Client: My starting design is this nanobody: EVQLVESGGGLVQPGGSLRLSCAASGFDFSDSAMSWVRQAPGKGLEWVATIVPHGSFSYYVDSVKGRFTISRDNAKKSLYLQMNSLRAEDTAVYYCARRRVGFGGYPPRNYFDHRGQGTLVTVSS

Its target is Killer protein from Enterobacteriaceae: MIMNFRHKGLRDLFLLGKTSGVIPTQVKRLRHRLAVIDAACCLADIDMPGYRLHPLSGDRDGIWAISVSGNWRITFEFVNGDAYILDYEDYH

This is the structural model for those sequences.
Amino acid sequence: MIMNFRHKGLRDLFLLGKTSGVIPTQVKRLRHRLAVIDAACCLADIDMPGYRLHPLSGDRDGIWAISVSGNWRITFEFVNGDAYILDYEDYH
Amino acid sequence: EVQLVESGGGLVQPGGSLRLSCAASGFDFSDSAMSWVRQAPGKGLEWVATIVPHGSFSYYVDSVKGRFTISRDNAKKSLYLQMNSLRAEDTAVYYCARRRVGFGGYPPRNYFDHRGQGTLVTVSS
Repeated sequence: MIMNFRHKGLRDLFLLGKTSGVIPTQVKRLRHRLAVIDAACCLADIDMPGYRLHPLSGDRDGIWAISVSGNWRITFEFVNGDAYILDYEDYH
Repeated sequence: EVQLVESGGGLVQPGGSLRLSCAASGFDFSDSAMSWVRQAPGKGLEWVATIVPHGSFSYYVDSVKGRFTISRDNAKKSLYLQMNSLRAEDTAVYYCARRRVGFGGYPPRNYFDHRGQGTLVTVSS
């Protein structure tokens, strides 16, 4: 389950339903991806078609990413069925 | 004071239906993600379903998908759980809860803020 967010706009979308902190065209995709992460018991539950679930490397070791649209991705740590420090990033 | 009052539980045969209600007060209900959670006798708390603040999106634990429907009425500050095709394993005390998440490095102690006594659902043949 999701424990906390780094990105305020993503947290406000998830918890409060506010769309002003995210890209409007991505709202539906973000809601579905957040629901999959929140319901997940293990990383395999997040490995959905089109998500391109992958680990980051280097100084971002221990962080996972899924694609949203274009260069945008959700990043998170995943430990014992819980997701931490969710962030929302433009790869560029 | 935050209050959550569950109702609508009872005894039902397998395959039966129940509709649970939760009356909320003391917080901005329309700005809160809400969940149903349940606790079977002698077991831990199990998440059942979550609904976003405006009611346009909901999601469920796999064991209840297609059988349970979470809904809300923000004007009445009420949360609902329609339970169909009930099974013995659905027997539990059901609680409504606010979904809790942290911001920054401050995760909450618990996923859910449940305050009511719950409502007992018993499914037996």

How does it sit?

Consultant: The structures and binding effects here are all computed, not measured. Numbering runs sequentially along each chain, with no antibody scheme.

In the binder's CDR3, Gly102 and Gly104 hydrogen-bond along the target's Met3 to Phe5, Val101 rests against target Phe5, Phe14 and Leu15, and Arg99 pairs with target Asp38. In CDR2, Pro53 meets target Leu16, Phe57 meets target Arg31, and Tyr59 lies across target Phe14, Ala35 and Asp38. Framework Trp47 covers target Met1 and Ala39. This is the baseline until a better design replaces it.

Client: Is p.Gly102Leu + p.Phe103Gly something I'd regret ordering?

Consultant: Probably; predicted binding gets much worse. Binder Gly102 bonds backbone to backbone with target Met3 and Phe5, while binder Phe103 leans on target Arg6, Lys8 and Arg11. The variant cannot be placed reliably. Leucine may crowd the backbone pairing, and the aromatic ring may be missed.

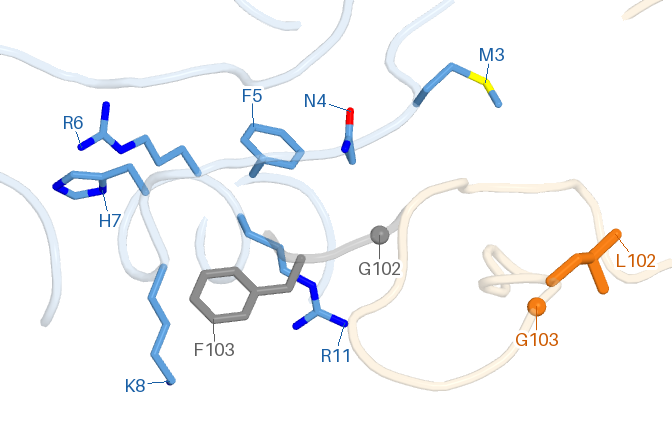
The p.Gly102Leu + p.Phe103Gly variant is laid onto the earlier pose, with old side chains gray, new ones orange and target residues, including Met3, Phe5 and Arg11, blue. Dashes in these pictures mark polar contacts in a single prediction; a bond that most other predictions lack is treated as absent in the text.

Client: Is p.Gly104Val worse at binding than the baseline?

Consultant: Yes, it is predicted to be far worse. The backbone of binder Gly104 hydrogen-bonds to target Asn4 and Phe5, and with valine no dependable pose emerges. A side chain that branches so near the backbone may distort this loop.

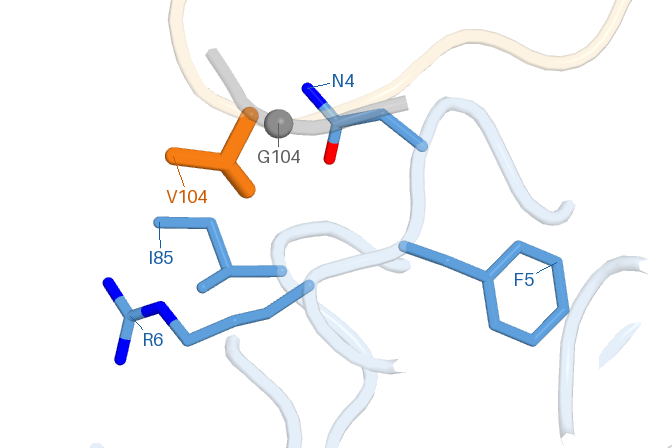
The p.Gly104Val substitution is shown with target Asn4, Phe5, Arg6 and Ile85.

Client: Any binding benefit from p.Arg99His + p.Pro108Met?

Consultant: None; it's a large predicted liability. Binder Arg99 forms a salt bridge with target Asp38 and bonds to the target's Ile2 backbone, while binder Pro108 grazes target Met3. The variant's placement is uncertain. Histidine, shorter and mostly neutral, probably cannot stand in for arginine, though methionine may also contribute.

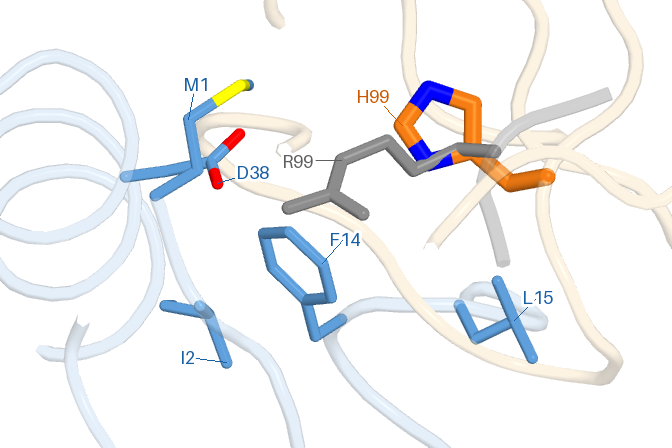
The p.Arg99His substitution is laid onto the earlier pose beside target Ile2 and Asp38.

Client: What is the expected outcome of p.Phe112Ile?

Consultant: Probably unchanged binding, so the baseline stays. Either side chain rests on target Met1, suggesting that an aromatic ring is optional. Elsewhere, binder Tyr59 trades target Asp38 for a bond to the target's Phe14 backbone, and binder Tyr111 loses its bond to target Asp82.

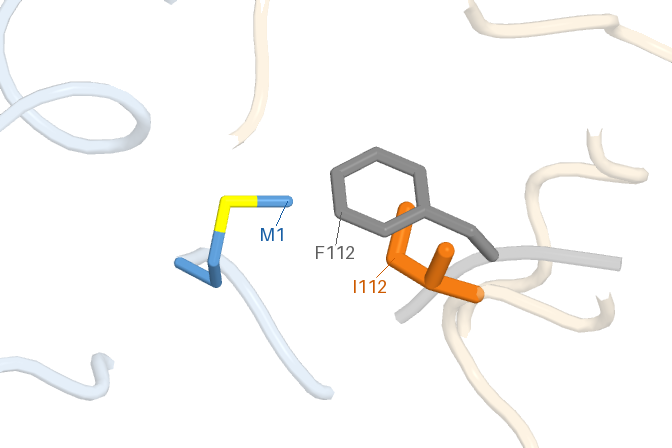
The p.Phe112Ile substitution is shown with target Met1.

Client: Would I regret ordering p.His54Asn + p.Gly104Asp?

Consultant: No, predicted binding improves greatly, and this becomes the baseline. Binder residue 54 only brushes target Leu16 either way. Binder Asp104 keeps the backbone bond to target Phe5 but loses that to Asn4. Binder Val52 gains contact with target Leu15, and binder Tyr59 switches from target Asp38 to the Phe14 backbone. These shifts neither explain so large a gain nor single out a substitution.

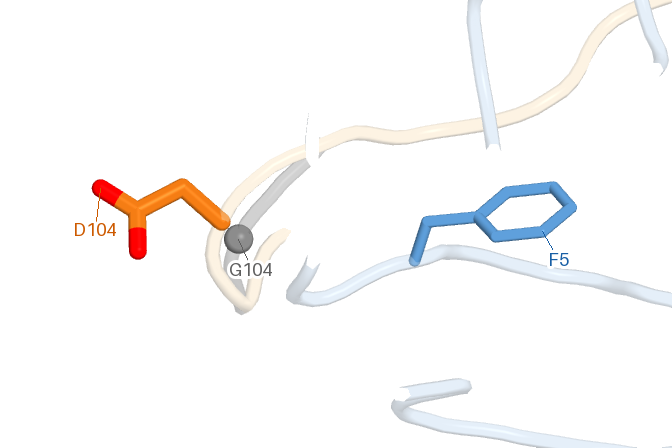
The p.Gly104Asp substitution is shown with target Phe5.

Client: Is p.Ser56His + p.Pro108Trp worse than that baseline?

Consultant: Yes, far worse in the predictions, with no trustworthy pose. Binder Ser56 and Pro108 only skim target Gly17 and Met3, respectively. Light contact need not mean spare room: the larger rings may not fit, and losing proline may loosen CDR3.

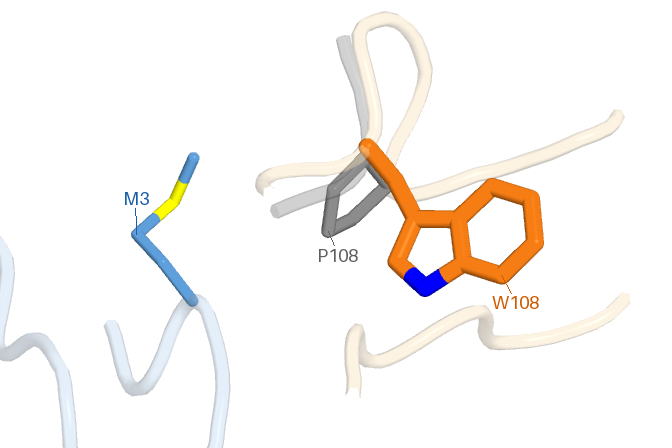
The p.Pro108Trp substitution appears beside target Met3.

Client: Any benefit from p.Val52Asn + p.Phe57Leu?

Consultant: None; modelled binding falls sharply. Binder Val52 lies against target Leu15, Leu16 and Gly17, and binder Phe57 against target Arg31. The variant has no reliable placement. Added polarity beside the leucines could be responsible, as could losing a flat ring against arginine.

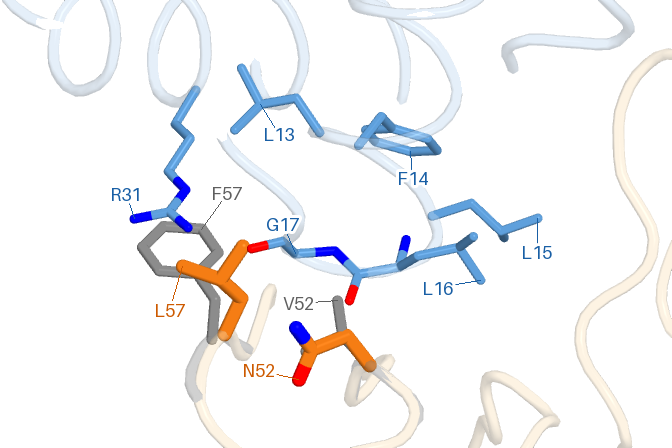
The p.Val52Asn + p.Phe57Leu variant is laid onto the earlier pose near target Leu15, Leu16, Gly17 and Arg31.

Client: What should I expect from p.Val101Trp + p.Tyr111Lys?

Consultant: Much weaker predicted binding. Binder Trp101 keeps valine's contacts with target Phe5, Phe14 and Leu15, and bonds to the target's Ile2 backbone instead of Arg11. Binder Lys111 replaces tyrosine's hydrogen bond to target Asp82 with a salt bridge. Despite some gains elsewhere, binder Ala33 and Val52 lose target Leu15, and Val52 also loses Leu16, so tryptophan's bulk may be displacing its neighbours.

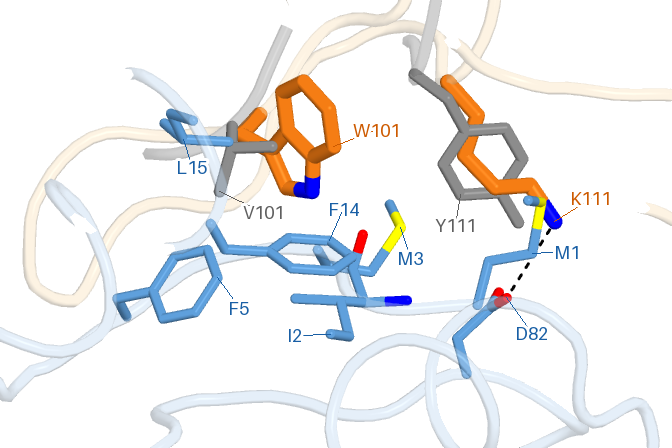
The p.Val101Trp + p.Tyr111Lys substitutions appear with target Ile2, Phe5, Phe14, Leu15 and Asp82.

Client: Is p.Gly105Ser + p.Pro107Gly an order I'd regret?

Consultant: Probably; computed binding gets far worse. Binder residue 105 stays at the fringe of target Asn4 and Ile85, but binder Gly107 gives up proline's packing against target Met3, Asn4 and Tyr84. That loss, with a floppier loop, is a plausible cause.

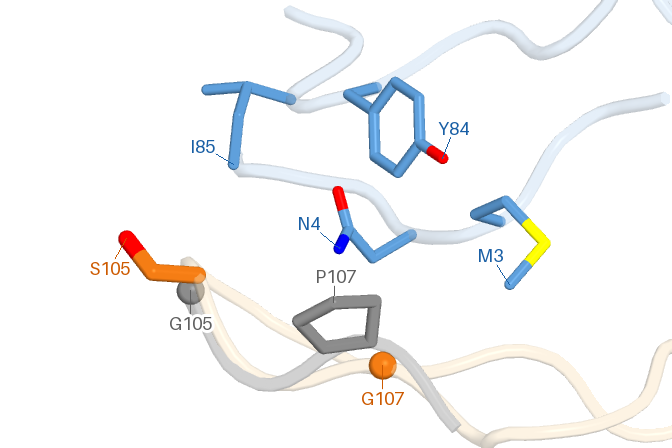
The p.Gly105Ser + p.Pro107Gly substitutions appear with target Met3, Asn4, Tyr84 and Ile85.

Client: Does p.Phe57His bind worse than the baseline?

Consultant: Yes, much worse by prediction. Binder Phe57 rests on target Arg31, whereas histidine yields no convincing pose. A smaller, more polar ring seems a poor partner for that arginine.

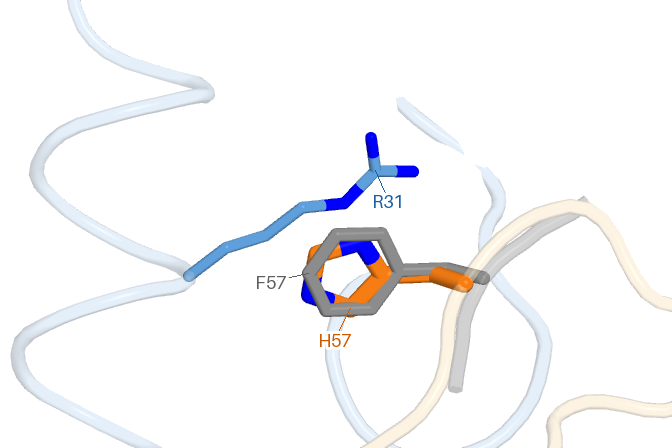
The p.Phe57His substitution is shown with target Arg31.

Client: Any benefit from p.Ser56Asn + p.Arg99Leu?

Consultant: None; it's a major predicted liability, and the pose becomes uncertain. Binder Ser56 hardly reaches target Gly17, but binder Arg99 engages target Ile2, Leu15 and Asp38. Leucine can supply neither its salt bridge nor its side-chain hydrogen bond. That makes it the likelier culprit, though it is not isolated.

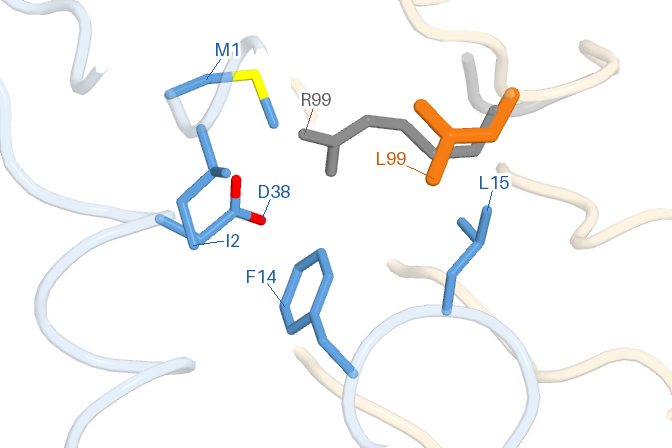
The p.Arg99Leu substitution is laid onto the earlier pose near target Ile2, Leu15 and Asp38.

Client: What is the expected outcome of p.Asp104Gly + p.Gly105Asp?

Consultant: Improved predicted binding, making this the baseline. Restored binder Gly104 regains its backbone bond to target Asn4 and keeps that to Phe5. Binder Asp105, like the glycine before it, just grazes target Asn4 and Ile85. Moving the acid along may free the backbone while preserving negative charge near the target's basic residues.

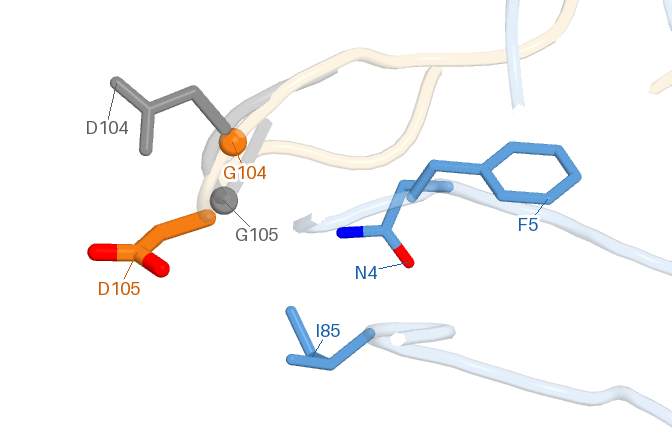
The p.Asp104Gly + p.Gly105Asp substitutions appear with target Asn4, Phe5 and Ile85.

Client: Would I regret p.Ser32Tyr?

Consultant: Probably; expected binding is far worse. Binder Ser32, in CDR1, has no stable target contact. Tyrosine just reaches target Leu15, while binder Pro108 loses its packing against target Met3. Those small changes don't explain the size of the drop.

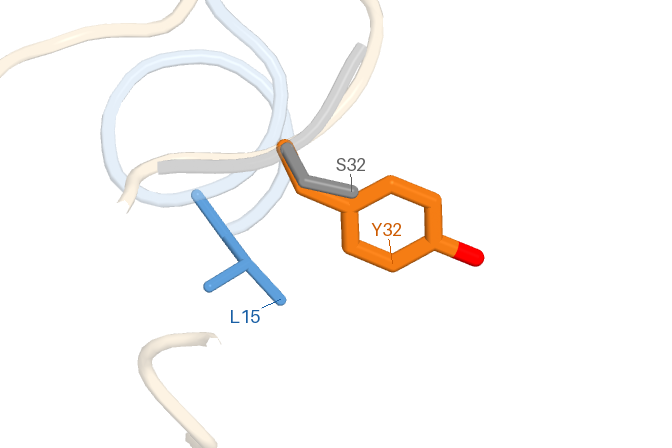
The p.Ser32Tyr substitution is shown near target Leu15, with the old binder laid onto the new pose.

Client: Is p.Gly102Ala + p.Pro108Leu worse than the baseline?

Consultant: Yes, it is predicted to be worse. Binder Ala102 retains the backbone bonds to target Met3 and Phe5 and adds contact with Asn4. Binder Leu108, however, only brushes target Met3, where proline sits snugly. Proline's fit or rigidity may matter more than the added contact.

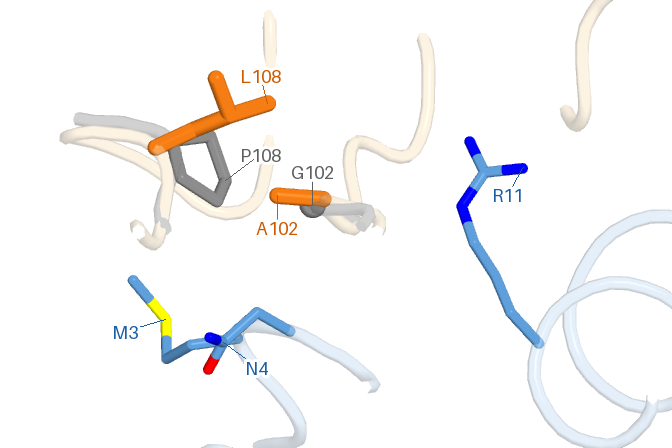
The p.Gly102Ala + p.Pro108Leu substitutions appear with target Met3, Asn4 and Arg11.

Client: Any benefit from p.Phe103Leu?

Consultant: No predicted benefit and no harm, so the binder keeps Phe103. Leucine still meets target Lys8 and Arg11, exchanging Arg6 for Phe5. Either hydrophobic side chain seems able to lie along those long basic residues.

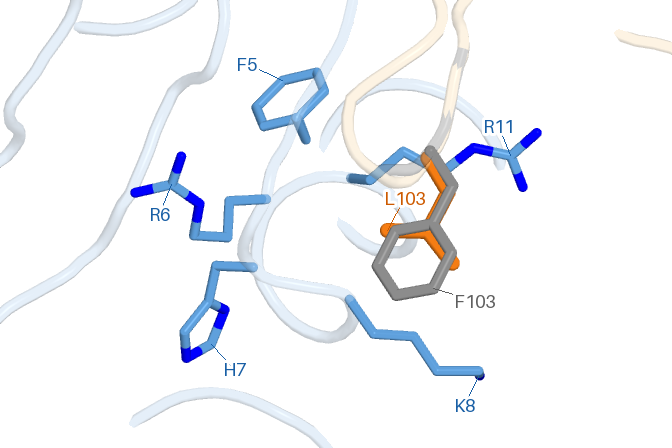
The p.Phe103Leu substitution is shown with target Phe5, Arg6, Lys8 and Arg11.

Client: What is the expected outcome of p.Pro53Gly?

Consultant: Better modelled binding, and it becomes the baseline. Proline's packing against target Leu16 gives way to a backbone-to-backbone bond with target Leu15, and binder Asn54 now bonds to the target's Leu16 backbone. Glycine has the amide hydrogen and flexibility that proline lacks, which probably permits this pairing. Binder Trp47 also gains contact with target Ala39, while binder Arg99 loses target Phe14 and Leu15.

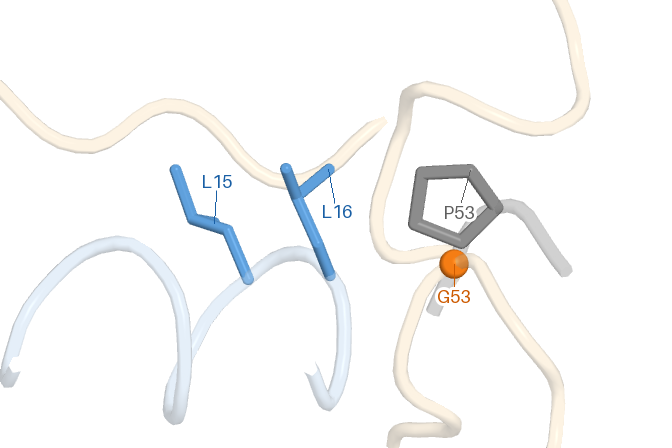
The p.Pro53Gly substitution appears beside target Leu15 and Leu16.

Client: Would I regret ordering p.Ala33Tyr + p.Pro107Asn?

Consultant: Probably; predicted binding drops steeply. Binder Tyr33 adds target Phe14 to alanine's contact with Leu15. Binder Asn107 keeps target Tyr84 and hydrogen-bonds to Asn4, but loses proline's packing against Met3 and Asn4. Crowding by tyrosine or a looser CDR3 could outweigh the additions.

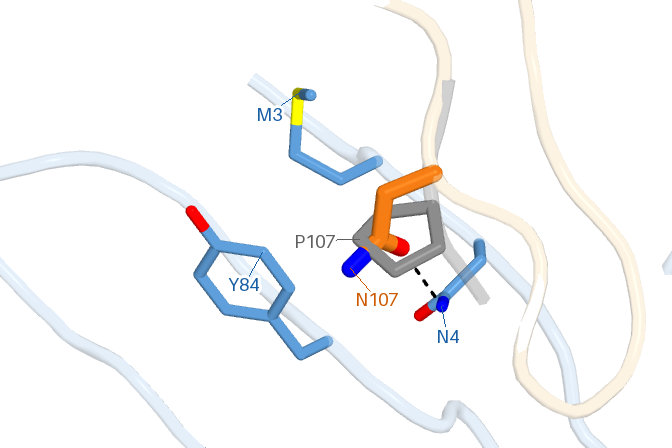
The p.Pro107Asn substitution is shown with target Met3, Asn4 and Tyr84.

Client: Is p.Val52Asn alone worse than the baseline?

Consultant: No, it is predicted to be equivalent, and valine stays. Both residues lie against target Leu16 and Gly17, though binder Asn54 loses a bond to the target's Leu16 backbone. This points to p.Phe57Leu as the trouble in the earlier pair, although the baseline has since changed.

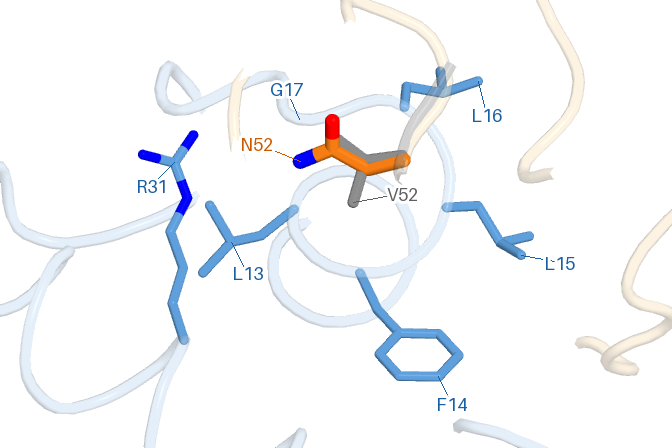
The p.Val52Asn substitution appears with target Leu15, Leu16 and Gly17.

Client: Any benefit from p.Gly102Ala alone?

Consultant: Neither benefit nor harm is predicted, so glycine stays. The backbone bonds to target Met3 and Phe5 persist, that to Arg11 goes, and binder Phe103 gains target His7. A methyl group seems to fit, which implicates p.Pro108Leu in the earlier pair, again on a different baseline.

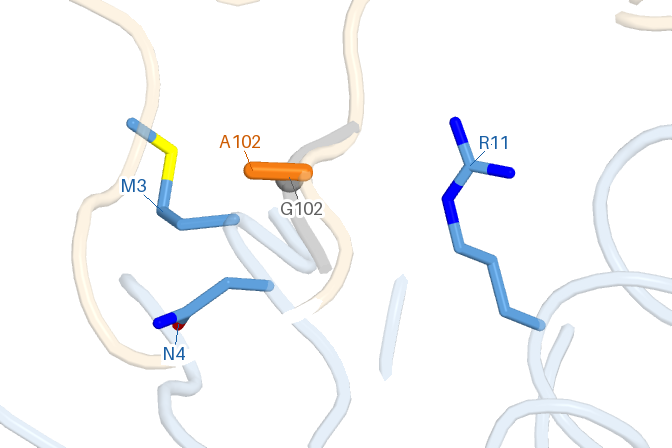
The p.Gly102Ala substitution is shown with target Met3, Asn4 and Arg11.

Client: Which design comes out best?

Consultant: The one carrying p.Pro53Gly + p.His54Asn + p.Gly105Asp: EVQLVESGGGLVQPGGSLRLSCAASGFDFSDSAMSWVRQAPGKGLEWVATIVGNGSFSYYVDSVKGRFTISRDNAKKSLYLQMNSLRAEDTAVYYCARRRVGFGDYPPRNYFDHRGQGTLVTVSS

It is predicted to bind far better than the start. In its confidently modelled interface, binder Gly53 and Asn54 bond to the target backbone from Leu15 to Gly17, binder Ser56 bonds to target Arg31, and binder Asp105 forms a salt bridge with target Arg6.

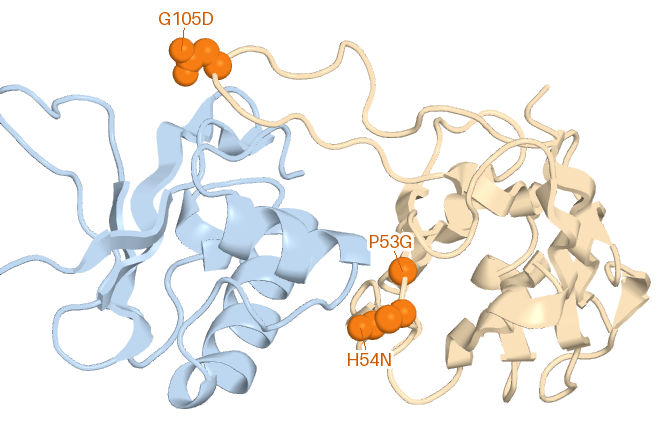
The whole final complex shows the target in pale blue, the binder in pale orange and the side chains that differ from the start as orange spheres.

Client: So what does this target want from a binder?

Consultant: The predictions favor backbone pairing along the target's Met3 to Phe5 and Leu15 to Gly17. The first stretch suits glycine or alanine at binder position 102, with Gly104 beside Asp105. The second suits binder Gly53 with Asn54.

Around these, they favor binder Arg99 facing target Asp38, a phenylalanine at binder 57 against target Arg31, and prolines at binder 107 and 108 over target Met3. They also retain the binder's compact Val101 among target Phe5, Phe14 and Leu15, and its Tyr111 at target Asp82. Several of these preferences rest on paired substitutions. The binder has more latitude at 103 and 112, which accept another hydrophobic residue, and at 52, which accepts asparagine.

The predictions argue against binder Tyr32, His57 and Val104, each harmful alone. Less certainly, they disfavor bulk at binder 33, 101 or 102, and replacing Arg99 or either of those prolines.